# Notebook: reshaping an antibody Fv against a DUF2007 domain-containing protein

The binder, an antibody Fv, covers a surface built from a strand near the start of the target chain, one side of a helix further along, and the loops beside them. The strand offers backbone as well as side chains; the helix mixes small greasy residues with charged ones. The target is a DUF2007 domain-containing protein from Bacteroidota. Structures and outcomes here are all computed: each verdict reflects how a structure prediction model sees the interface, and nothing is measured at the bench.

Target sequence: MEDWVIVYTDAYPWNVHMAQSLLESNGIKTLVQDELTSQVIAFSMATGGVKLLVCPRDAERAAKILAEGGY

Starting binder, heavy chain then light chain: VH: QVQLVQSGAEVKKPGSSVKVSCKASGGSFSRHTFGWVRQAPGQGLEWVGSVLPFLNFLNYARKFQGRVTITADKSSNIAYMELTSLRFEDTAVYYCARGLDTGKPGIVILYNRGMDVWGQGTTVTVSS VL: QSALTQPPSASGSPGQSVTISCTGTYNDDVYIFGFSWYQQHAGKVPKLMIFEDSKRPSGVPDRFSGSKSGNTASLTVSGLQAEDEADYYCSSYDVRLQSLVFGGGTKLTVL

Computed backbone of the complex, before any changes:
């Protein structure tokens, strides 16, 4: 497996899941990282946020889709 | 309008540590990425690492992993870089720089939009 | 650790155009989020001239332009003026290193 890259992070898991849904509806595979810690601890801002990851080859396309979607 | 003011020059011995501060004034702080870039005498620019204060999201150049700590204090609008186990080749001017504001609720962290505001630089000299 | 290669020098006469190249060693990883260009006069701090391959910050004259083709970014300075004499650095995010990288720099001389 190639190392996945972070394309979005937010304090709130809900926003990351919305961004994830947008990317996956455009055919981009994603992973969410640090979700469990963030849900238990309201201060995900201390740990770098909840993170949305994609494969490196998808990163530019993912970044464009997220930007156009208001992320 | 926005200014980044860094702490003063430092002379350090090999094996010691240095902590450089960068105070942002005249603009927003928490939602901008703050990067640290160094320049050895007569040489080019080298990225050390960055922080996004809002999320405390940290990213370090692999060369410095284990020796650098970057922090941000949102209450004072100060970013810090601490470099430990100093060597002669760490002699450089250390700049802090602020990334362009995205203005969005989330941030595409890997999407570097460039650093548009630079501090005056802090000279760190490692000498025995 | 820079994977971005720039020529060490470039030159032109006043009024001419000069183009500075920036070539990534690894095809895909360097281009994902685009290139930035910085100008640095001797003894001064860097100034952002181009971001996202071709965009100019407010206050940068339009005689500075950027482009990308394949794994090579280019900065073109047209209508050369004496004050354009400076070092120029390209920069991009390297996804493999998860790091921002700078090219080695190009010293531009105005003849």
């Amino acid at each position: 497996m190639e190392d996945w890259v972070i394309v979005y992070t937010d304090a709130y898991p809900w926003n990351v899941h919305m961004a994830q849904s947008l990317l996956e509806s455009n055919g981009i595979k994603t992973l969410v990282q640090d979700e469990l810690t963030s849900q238990v601890i309201a201060f995900s801002m201390a740990t770098g946020g909840v993170k949305l990851l994609v494969c490196p080859r998808d990163a530019e396309r993912a970044a464009k889709i997220l930007a156009e979607g208001g992320y | 309008q926005v200014q980044l003011v860094q702490s003063g020059a430092e002379v350090k011995k090999p094996g010691s540590s240095v902590k450089v501060s960068c105070k942002a004034s005249g603009g927003s702080f928490s939602r901008h990425t703050f990067g640290w870039v160094r320049q050895a005498p007569g040489q080019g620019l080298e990225w050390v690492g960055s922080v996004l204060p809002f999320l405390n999201f940290l990213n370090y150049a692999r060369k410095f992993q284990g020796r650098v700590t970057i922090t941000a204090d949102k209450s004072s609008n100060i970013a810090y870089m601490e470099l430990t186990s100093l060597r002669f080749e760490d002699t450089a001017v250390y700049y802090c720089a602020r990334g362009l504001d995205t203005g969005k609720p989330g941030i595409v962290i890997l999407y570097n939009r460039g650093m548009d505001v630079w501090g005056q630089g802090t000279t760190v000299t490692v000498s025995s | 650790q820079s994977a971005l290669t720039q020529p060490p020098s470039a030159s032109g006469s006043p009024g001419q155009s000069v183009t500075i190249s920036c070539t990534g060693t690894y095809n895909d990883d360097v281009y994902i989020f685009g290139f930035s260009w910085y100008q640095q006069h001797a003894g001064k701090v860097p100034k952002l001239m181009i971001f996202e391959d071709s965009k100019r910050p407010s206050g940068v004259p339009d005689r500075f332009s950027g482009s990308k083709s394949g794994n090579t970014a280019s900065l073109t300075v047209s209508g050369l003026q004496a004050e354009d004499e400076a070092d120029y650095y390209c920069s991009s995010y390297d996804v493999r290193l998860q790091s921002l990288v700078f090219g080695g720099g190009t010293k531009l001389t105005v003849l």

Residues are numbered sequentially along each chain. In the starting model, heavy-chain Leu55, Asn56 and Phe57 in CDR-H2 lie against the target around Thr9, Met45 and Gly48. CDR-H3 reaches the strand at Thr9 and the helix at Ala63. Light-chain Ile32 and Val95 cover Ala59, Glu60, Val5 and Pro56. This design is the first reference.

## Heavy-chain I107V / light-chain I32N

One swap trims a CDR-H3 side chain; the other makes a CDR-L1 residue polar. The variant is expected to be a stronger binder than the reference, and it becomes the new one. Val107 keeps the backbone-to-backbone hydrogen bond with target Thr9, while Asn32 gives up Ile32's contact with Ala59 and Glu60. The pose also shifts, loosening CDR-H2 from Met45, Ala46 and Gly48. The contacts lost outnumber those kept, so they do not explain the gain.

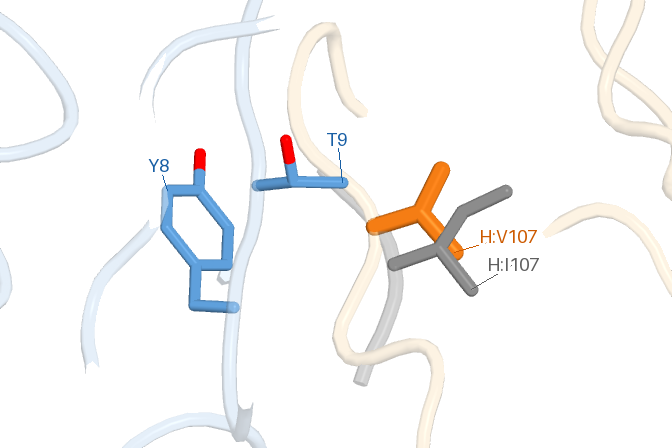
Heavy-chain I107V beside target Tyr8 and Thr9, with the old side chain in gray, the new one in orange and the target's residues in blue. Throughout, dashed lines are the polar contacts of just the one model drawn; the discussion ignores those that don't recur across predictions.

## Heavy-chain L58G / heavy-chain V108T / light-chain V95M

These swaps fall in CDR-H2, CDR-H3 and CDR-L3. The variant is far inferior by the score, and the reference stays. In the reference, Val108 rests on target Ala63 and Val95 on Val5 and Pro56, while Leu58 only grazes Met45. The model finds no placement it trusts for the variant. Threonine's polarity may suit the greasy spot at Ala63 poorly, but the three swaps cannot be separated.

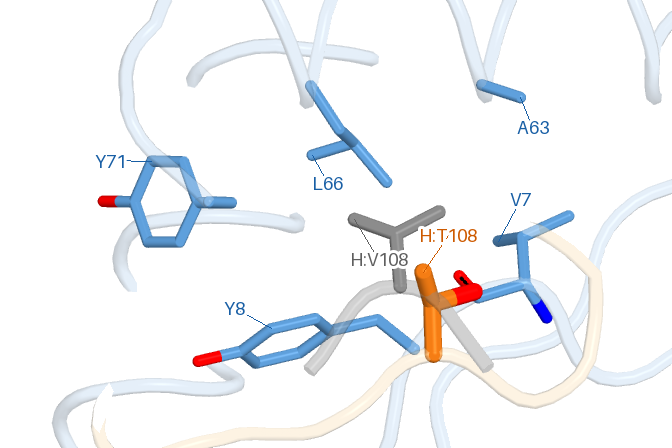
Heavy-chain V108T with target Val7, Tyr8, Ala63, Leu66 and Tyr71.

## Light-chain Y93I

This single swap replaces an aromatic CDR-L3 residue with a branched aliphatic one. The variant is expected to be a weaker binder, so the reference holds. Neither Tyr93 nor Ile93 touches the target steadily, and nearby Gln98 even gains a hydrogen bond to the backbone of Ile6. The contacts leave the loss unexplained.

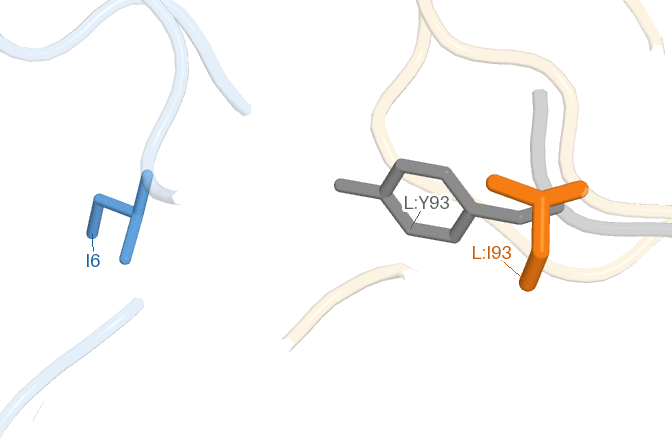
Light-chain Y93I with target Ile6.

## Heavy-chain F57L / light-chain V30L / light-chain F33Y

Here CDR-H2 loses an aromatic ring, and two CDR-L1 residues change, one gaining a hydroxyl. By the score the variant is inferior by a wide margin, and it is not carried forward. Before the swaps, Phe57 covers Thr9, Val30 lies along Arg57, and Phe33 sits over Ala59 and Glu60. Afterward the predicted complex is too uncertain to read. Leucine may cover the strand less well than a flat ring, though any of the three could be to blame.

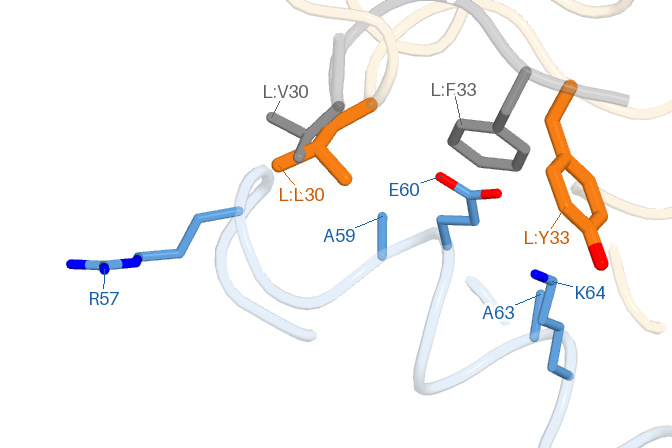
Light-chain F33Y and V30L with target Arg57, Ala59, Glu60, Ala63 and Lys64.

## Heavy-chain F57L / heavy-chain G106D / light-chain D53N

F57L returns, now with an acid at the CDR-H3 tip and a neutral residue in CDR-L2. The variant is expected to be a much weaker binder; the reference is unchanged. Gly106 lies lightly against Tyr8, Thr9 and Asp10, and light-chain Asp53 sits near the similarly charged Glu60. D53N removes that clash of charges, yet no dependable pose emerges. A plausible contributor is Asp106, which would bring negative charge toward target Asp10.

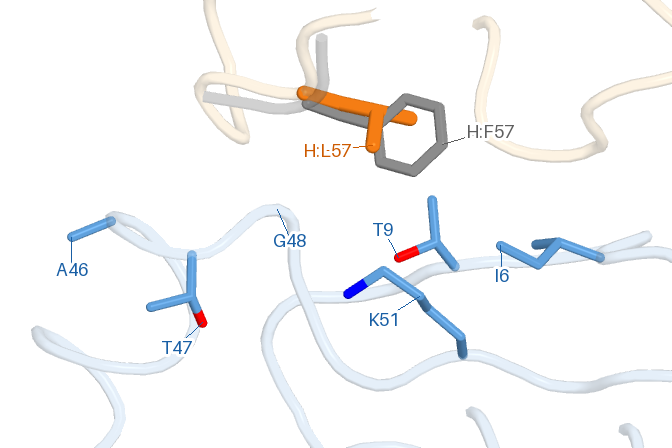
Heavy-chain F57L with target Ile6, Thr9, Ala46, Thr47, Gly48 and Lys51.

## Light-chain F33Y / light-chain D53Y / light-chain Q98T

All three swaps are in the light chain, one in each CDR. The variant is inferior by the score, and the reference remains. Tyr33 keeps Glu60 but drops Ala59; Tyr53 has no steady partner; Thr98 leaves Val5 for Ser44 and Ala46. The pose shifts, and heavy-chain CDR-H2 gains contacts at Met45, Ala46 and Thr47. Those gains evidently do not compensate, perhaps because the light chain gives up greasy contact at Ala59 and Val5.

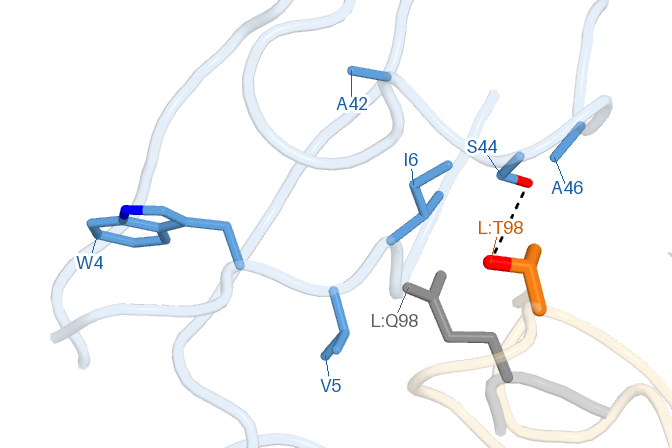
Light-chain Q98T with target Trp4, Val5, Ile6, Ala42, Ser44 and Ala46.

## Heavy-chain T33A / heavy-chain G106R / light-chain S99A

A basic side chain replaces glycine in CDR-H3, while CDR-H1 and CDR-L3 each receive an alanine. The variant is superior by the score and becomes the reference. Arg106 lies against Tyr8 and Asp10, forms a salt bridge with Asp10, and makes a backbone-to-backbone hydrogen bond with Thr9. Neither alanine touches the target steadily. The pose shifts, bringing Lys104 to Ala67 and Val107 to Tyr8 and Ala63. Opposite charges at Arg106 and Asp10 offer a likely reason, although the swaps arrive together.

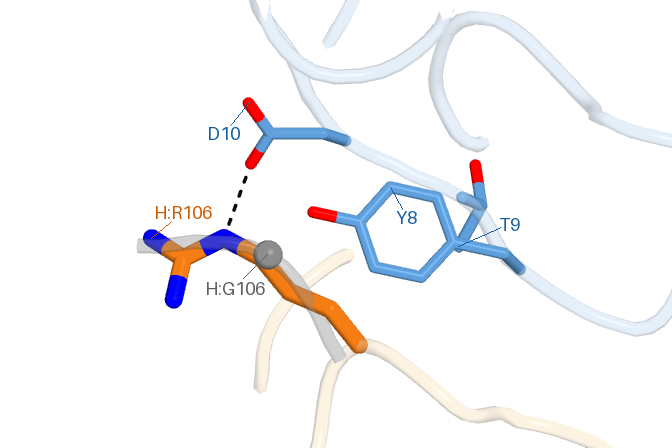
Heavy-chain G106R with target Tyr8, Thr9 and Asp10.

## Heavy-chain V108M

A longer, more flexible side chain takes the place of valine in CDR-H3, with nothing else altered. The variant is expected to be a far weaker binder, and the reference stands. Val108 nestles against Ile6, Tyr8 and Thr9 and shares a backbone-to-backbone hydrogen bond with Val7. With methionine, the model no longer commits to a pose. Since both residues are greasy, the extra length is the likelier problem.

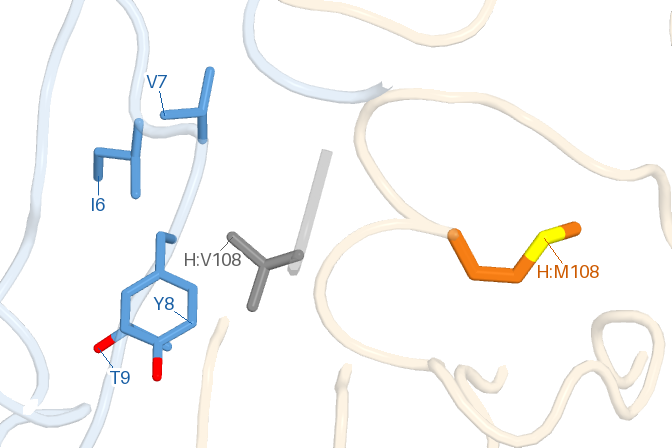
Heavy-chain V108M, laid onto the earlier design's pose, with target Ile6, Val7, Tyr8 and Thr9.

## Light-chain D28W / light-chain F33I

Both swaps are in CDR-L1: an acid becomes a large aromatic, and an aromatic becomes aliphatic. By the score this variant is far inferior, leaving the reference in place. Phe33 covers Ala59 and Glu60, but Ile33 reaches neither; residue 28 has no steady contact before or after. The binder adopts a different pose, so the loss cannot be pinned on either side chain.

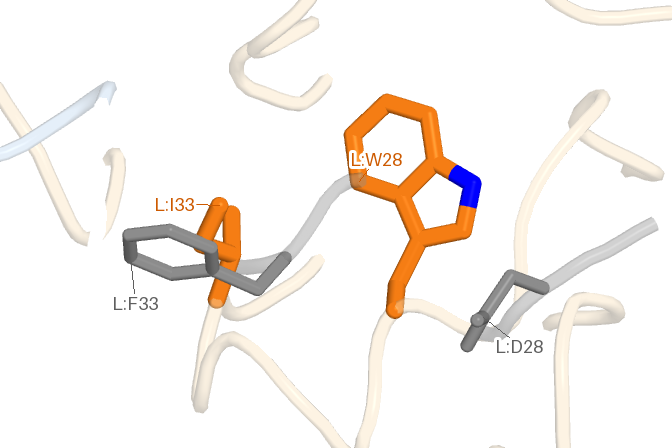
Light-chain F33I and D28W, with the old binder laid onto the new pose; no target residue is close enough to be drawn.

## Heavy-chain K104H

This lone CDR-H3 swap trades a long basic chain for a compact aromatic ring. The variant is expected to be a stronger binder, and it becomes the reference. His104 keeps the contact with Ala67 and adds a side-chain hydrogen bond to the backbone of Tyr71. Light-chain Asn32, Phe33 and Val95 gain contacts too, while Val108 and Val30 lose some. Histidine's shorter, polar ring plausibly suits this corner, where it can both cover alanine and hydrogen bond.

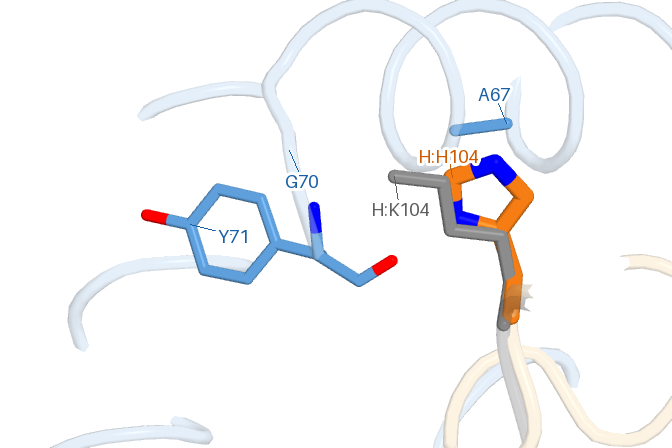
Heavy-chain K104H with target Ala67, Gly70 and Tyr71.

## Heavy-chain H104K / heavy-chain R106K

One swap restores the earlier lysine, and the other exchanges one basic residue for another. The variant is inferior by the score and is set aside. Lys106 preserves every contact of Arg106, including the salt bridge with Asp10. Lys104 still covers Ala67 but loses the hydrogen bond to Tyr71's backbone, and Val107 drops away from Tyr71. The missing hydrogen bond is the clearest candidate, though a cost from R106K is not excluded.

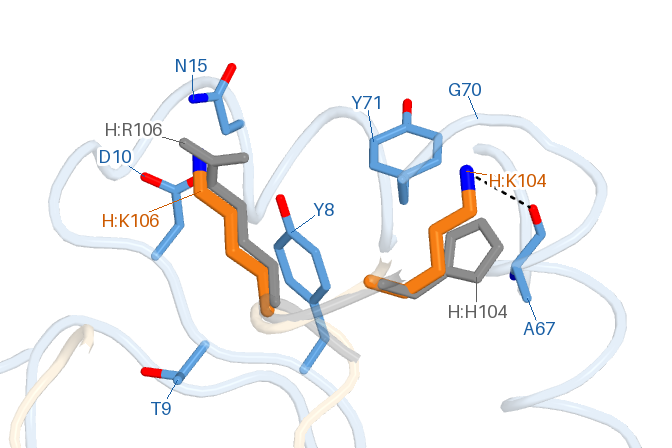
Heavy-chain R106K and H104K with target Tyr8, Thr9, Asp10, Asn15, Ala67, Gly70 and Tyr71.

## Heavy-chain L58H / heavy-chain V107N

Two greasy heavy-chain residues turn polar, one in CDR-H2 and one in CDR-H3. The variant is expected to bind far more weakly, so the reference persists. Leu58 only skims Met45, Ala46 and Thr47, whereas Val107 is in close contact with Tyr8, Ala63 and Tyr71. The model offers no reliable pose for the pair. Polar asparagine is probably a poor match for that largely greasy pocket, but L58H may share the blame.

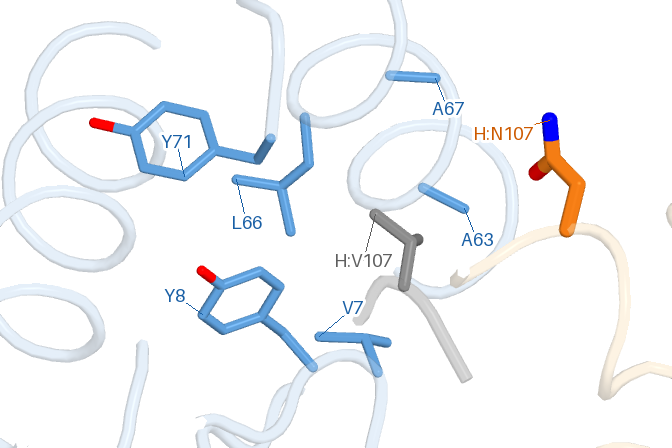
Heavy-chain V107N, laid onto the earlier design's pose, with target Val7, Tyr8, Ala63, Leu66, Ala67 and Tyr71.

## Heavy-chain H104Y / heavy-chain V107Y / light-chain V95Y

Three tyrosines enter at once, two in CDR-H3 and one in CDR-L3. The variant is far inferior by the score; the reference is kept. Tyr104 and Tyr107 have no steady target contact, and Tyr95 moves from Val5 and Pro56 to Trp14. The binder sits in a different pose altogether. Three bulkier side chains may simply not fit the original arrangement.

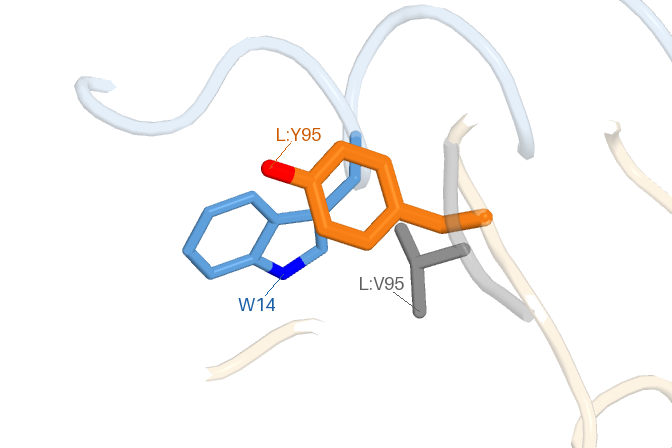
Light-chain V95Y with target Trp14, with the old binder laid onto the new pose.

## Heavy-chain L55N / heavy-chain G114A

A greasy CDR-H2 residue becomes polar, and a CDR-H3 glycine gains a methyl group. The variant is expected to be a stronger binder and takes over as the reference. Leu55 covers Thr9 and Asp10; Asn55 makes only light contact with Thr9 and Gly48, and residue 114 touches nothing steadily. Elsewhere, light-chain Asp28 forms a salt bridge with Arg57, Val30 returns to Arg57, and Tyr31 reaches Pro56. The new charge pairing may help, but it does not show which swap matters.

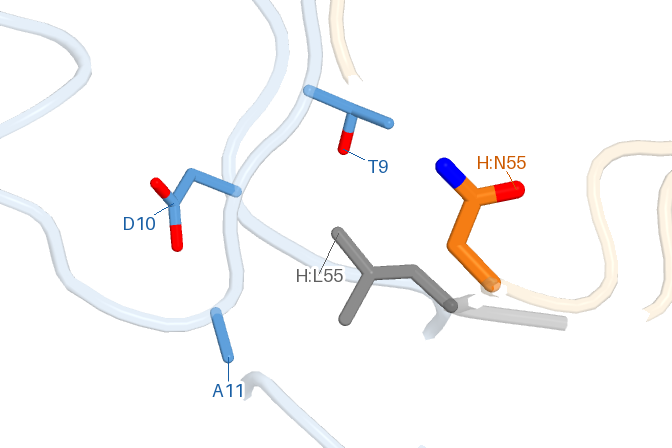
Heavy-chain L55N with target Thr9, Asp10 and Ala11.

## Light-chain R96K

This CDR-L3 swap keeps the positive charge and changes the group that carries it. The variant is level with the reference by the score, so the reference stays. Arg96 forms a salt bridge with Glu2, while Lys96 only lightly meets Glu2 and Pro56. The salt bridge therefore seems to contribute little to the prediction.

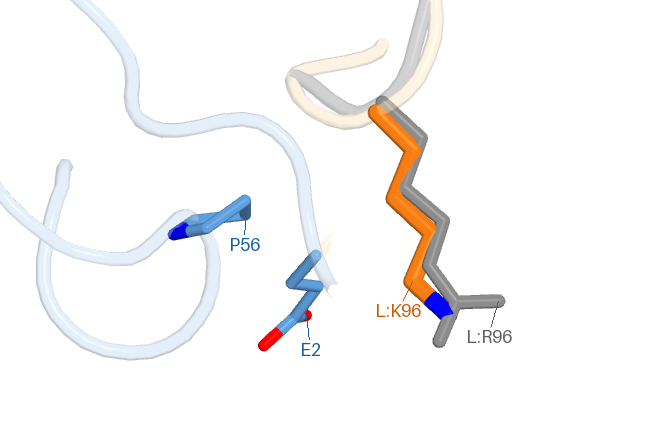
Light-chain R96K with target Glu2 and Pro56.

## Heavy-chain V108H / light-chain Y31F / light-chain V95F

Aromatic rings replace two valines, and a tyrosine loses its hydroxyl. The variant is expected to be a much weaker binder, and the reference remains. His108 keeps the backbone-to-backbone bond with Val7 and adds contacts at Tyr8 and Thr9; Phe95 adds Ala59. Phe31, however, loses Tyr31's hydrogen bonds to Glu2 and Arg57, and Val107 comes away from Tyr8, Leu66 and Tyr71. Bulk at 108 may displace its neighbor, though the swaps are confounded.

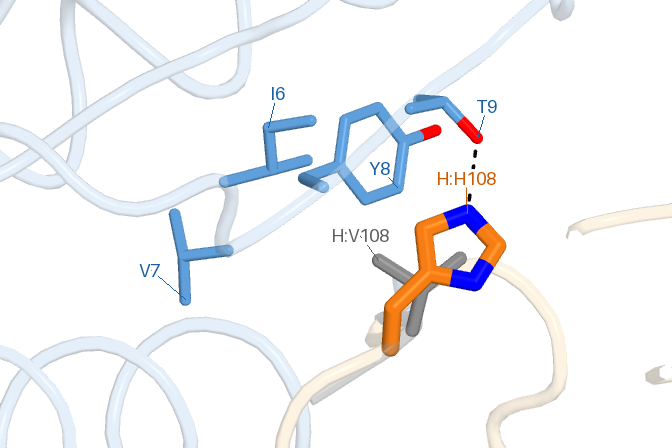
Heavy-chain V108H with target Ile6, Val7, Tyr8 and Thr9.

## Heavy-chain H104G / heavy-chain R113A

Two CDR-H3 side chains are cut back, one to glycine and one to alanine. By the score the variant is far inferior, and the reference is retained. Glycine has no side chain with which to replace His104's cover of Ala67 or its hydrogen bond to the backbone of Tyr71. Arg113 has no steady target contact to lose. The model reaches no trustworthy pose, and either swap could contribute.

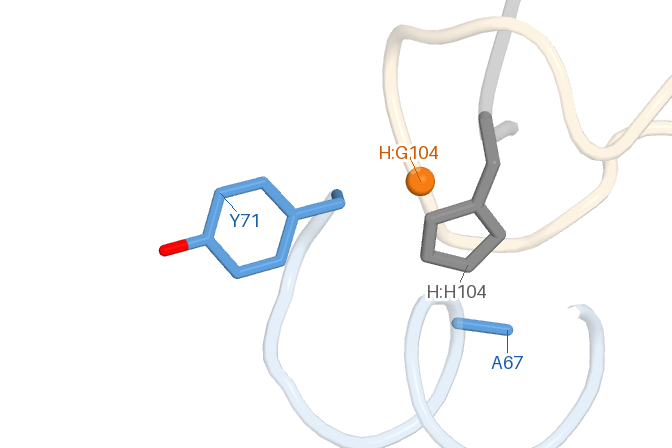
Heavy-chain H104G with target Ala67 and Tyr71.

## The final reference

The best design is the L55N / G114A variant, which also carries heavy-chain T33A, K104H, G106R and I107V and light-chain I32N and S99A. It is expected to be a far stronger binder than the starting design.

Final binder, heavy chain then light chain: VH: QVQLVQSGAEVKKPGSSVKVSCKASGGSFSRHAFGWVRQAPGQGLEWVGSVLPFNNFLNYARKFQGRVTITADKSSNIAYMELTSLRFEDTAVYYCARGLDTGHPRVVILYNRAMDVWGQGTTVTVSS VL: QSALTQPPSASGSPGQSVTISCTGTYNDDVYNFGFSWYQQHAGKVPKLMIFEDSKRPSGVPDRFSGSKSGNTASLTVSGLQAEDEADYYCSSYDVRLQALVFGGGTKLTVL

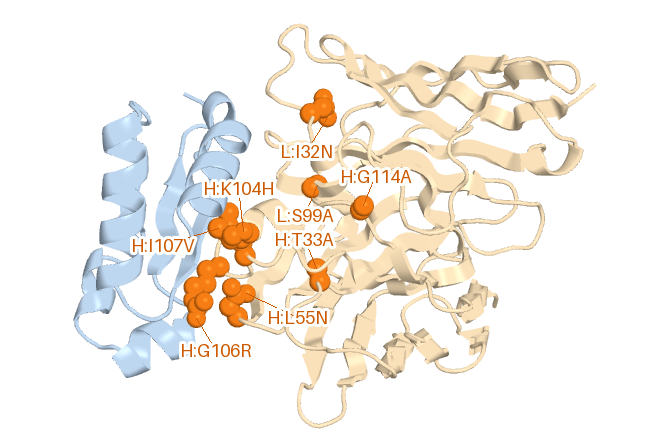
The whole final complex, target in pale blue and binder in pale orange, with side chains that differ from the start shown as orange spheres.

## What this target wants from a binder

The predictions favor a CDR-H3 that runs along the target's strand and reaches its helix. At heavy-chain 108, keep valine: methionine alone is predicted to be much worse, and threonine and histidine fare badly in company. At 107, a small greasy residue suits Tyr8, Ala63 and Tyr71; asparagine and tyrosine appear only in losing combinations. At 104, histidine is the best supported choice, beating lysine in a direct comparison by covering Ala67 and hydrogen bonding to Tyr71's backbone. At 106, a basic residue facing Asp10 looks favorable, while an acid is a doubtful choice.

In CDR-H2, Phe57 is best left alone, since leucine loses in both combinations tried. Asn55 is acceptable, though its own benefit is unproven.

On the light chain, the predictions favor keeping Phe33 over Ala59 and Glu60 and a compact Val95 against Val5 and Pro56; every variant changing either one loses, always alongside other swaps. Tyr31 offers hydrogen bonds to Glu2 and Arg57 that phenylalanine cannot fully replace. At 96, arginine and lysine are nearly interchangeable. Tyr93 merits caution too: replacing it with isoleucine is predicted to hurt, even though it has no steady contact with the target.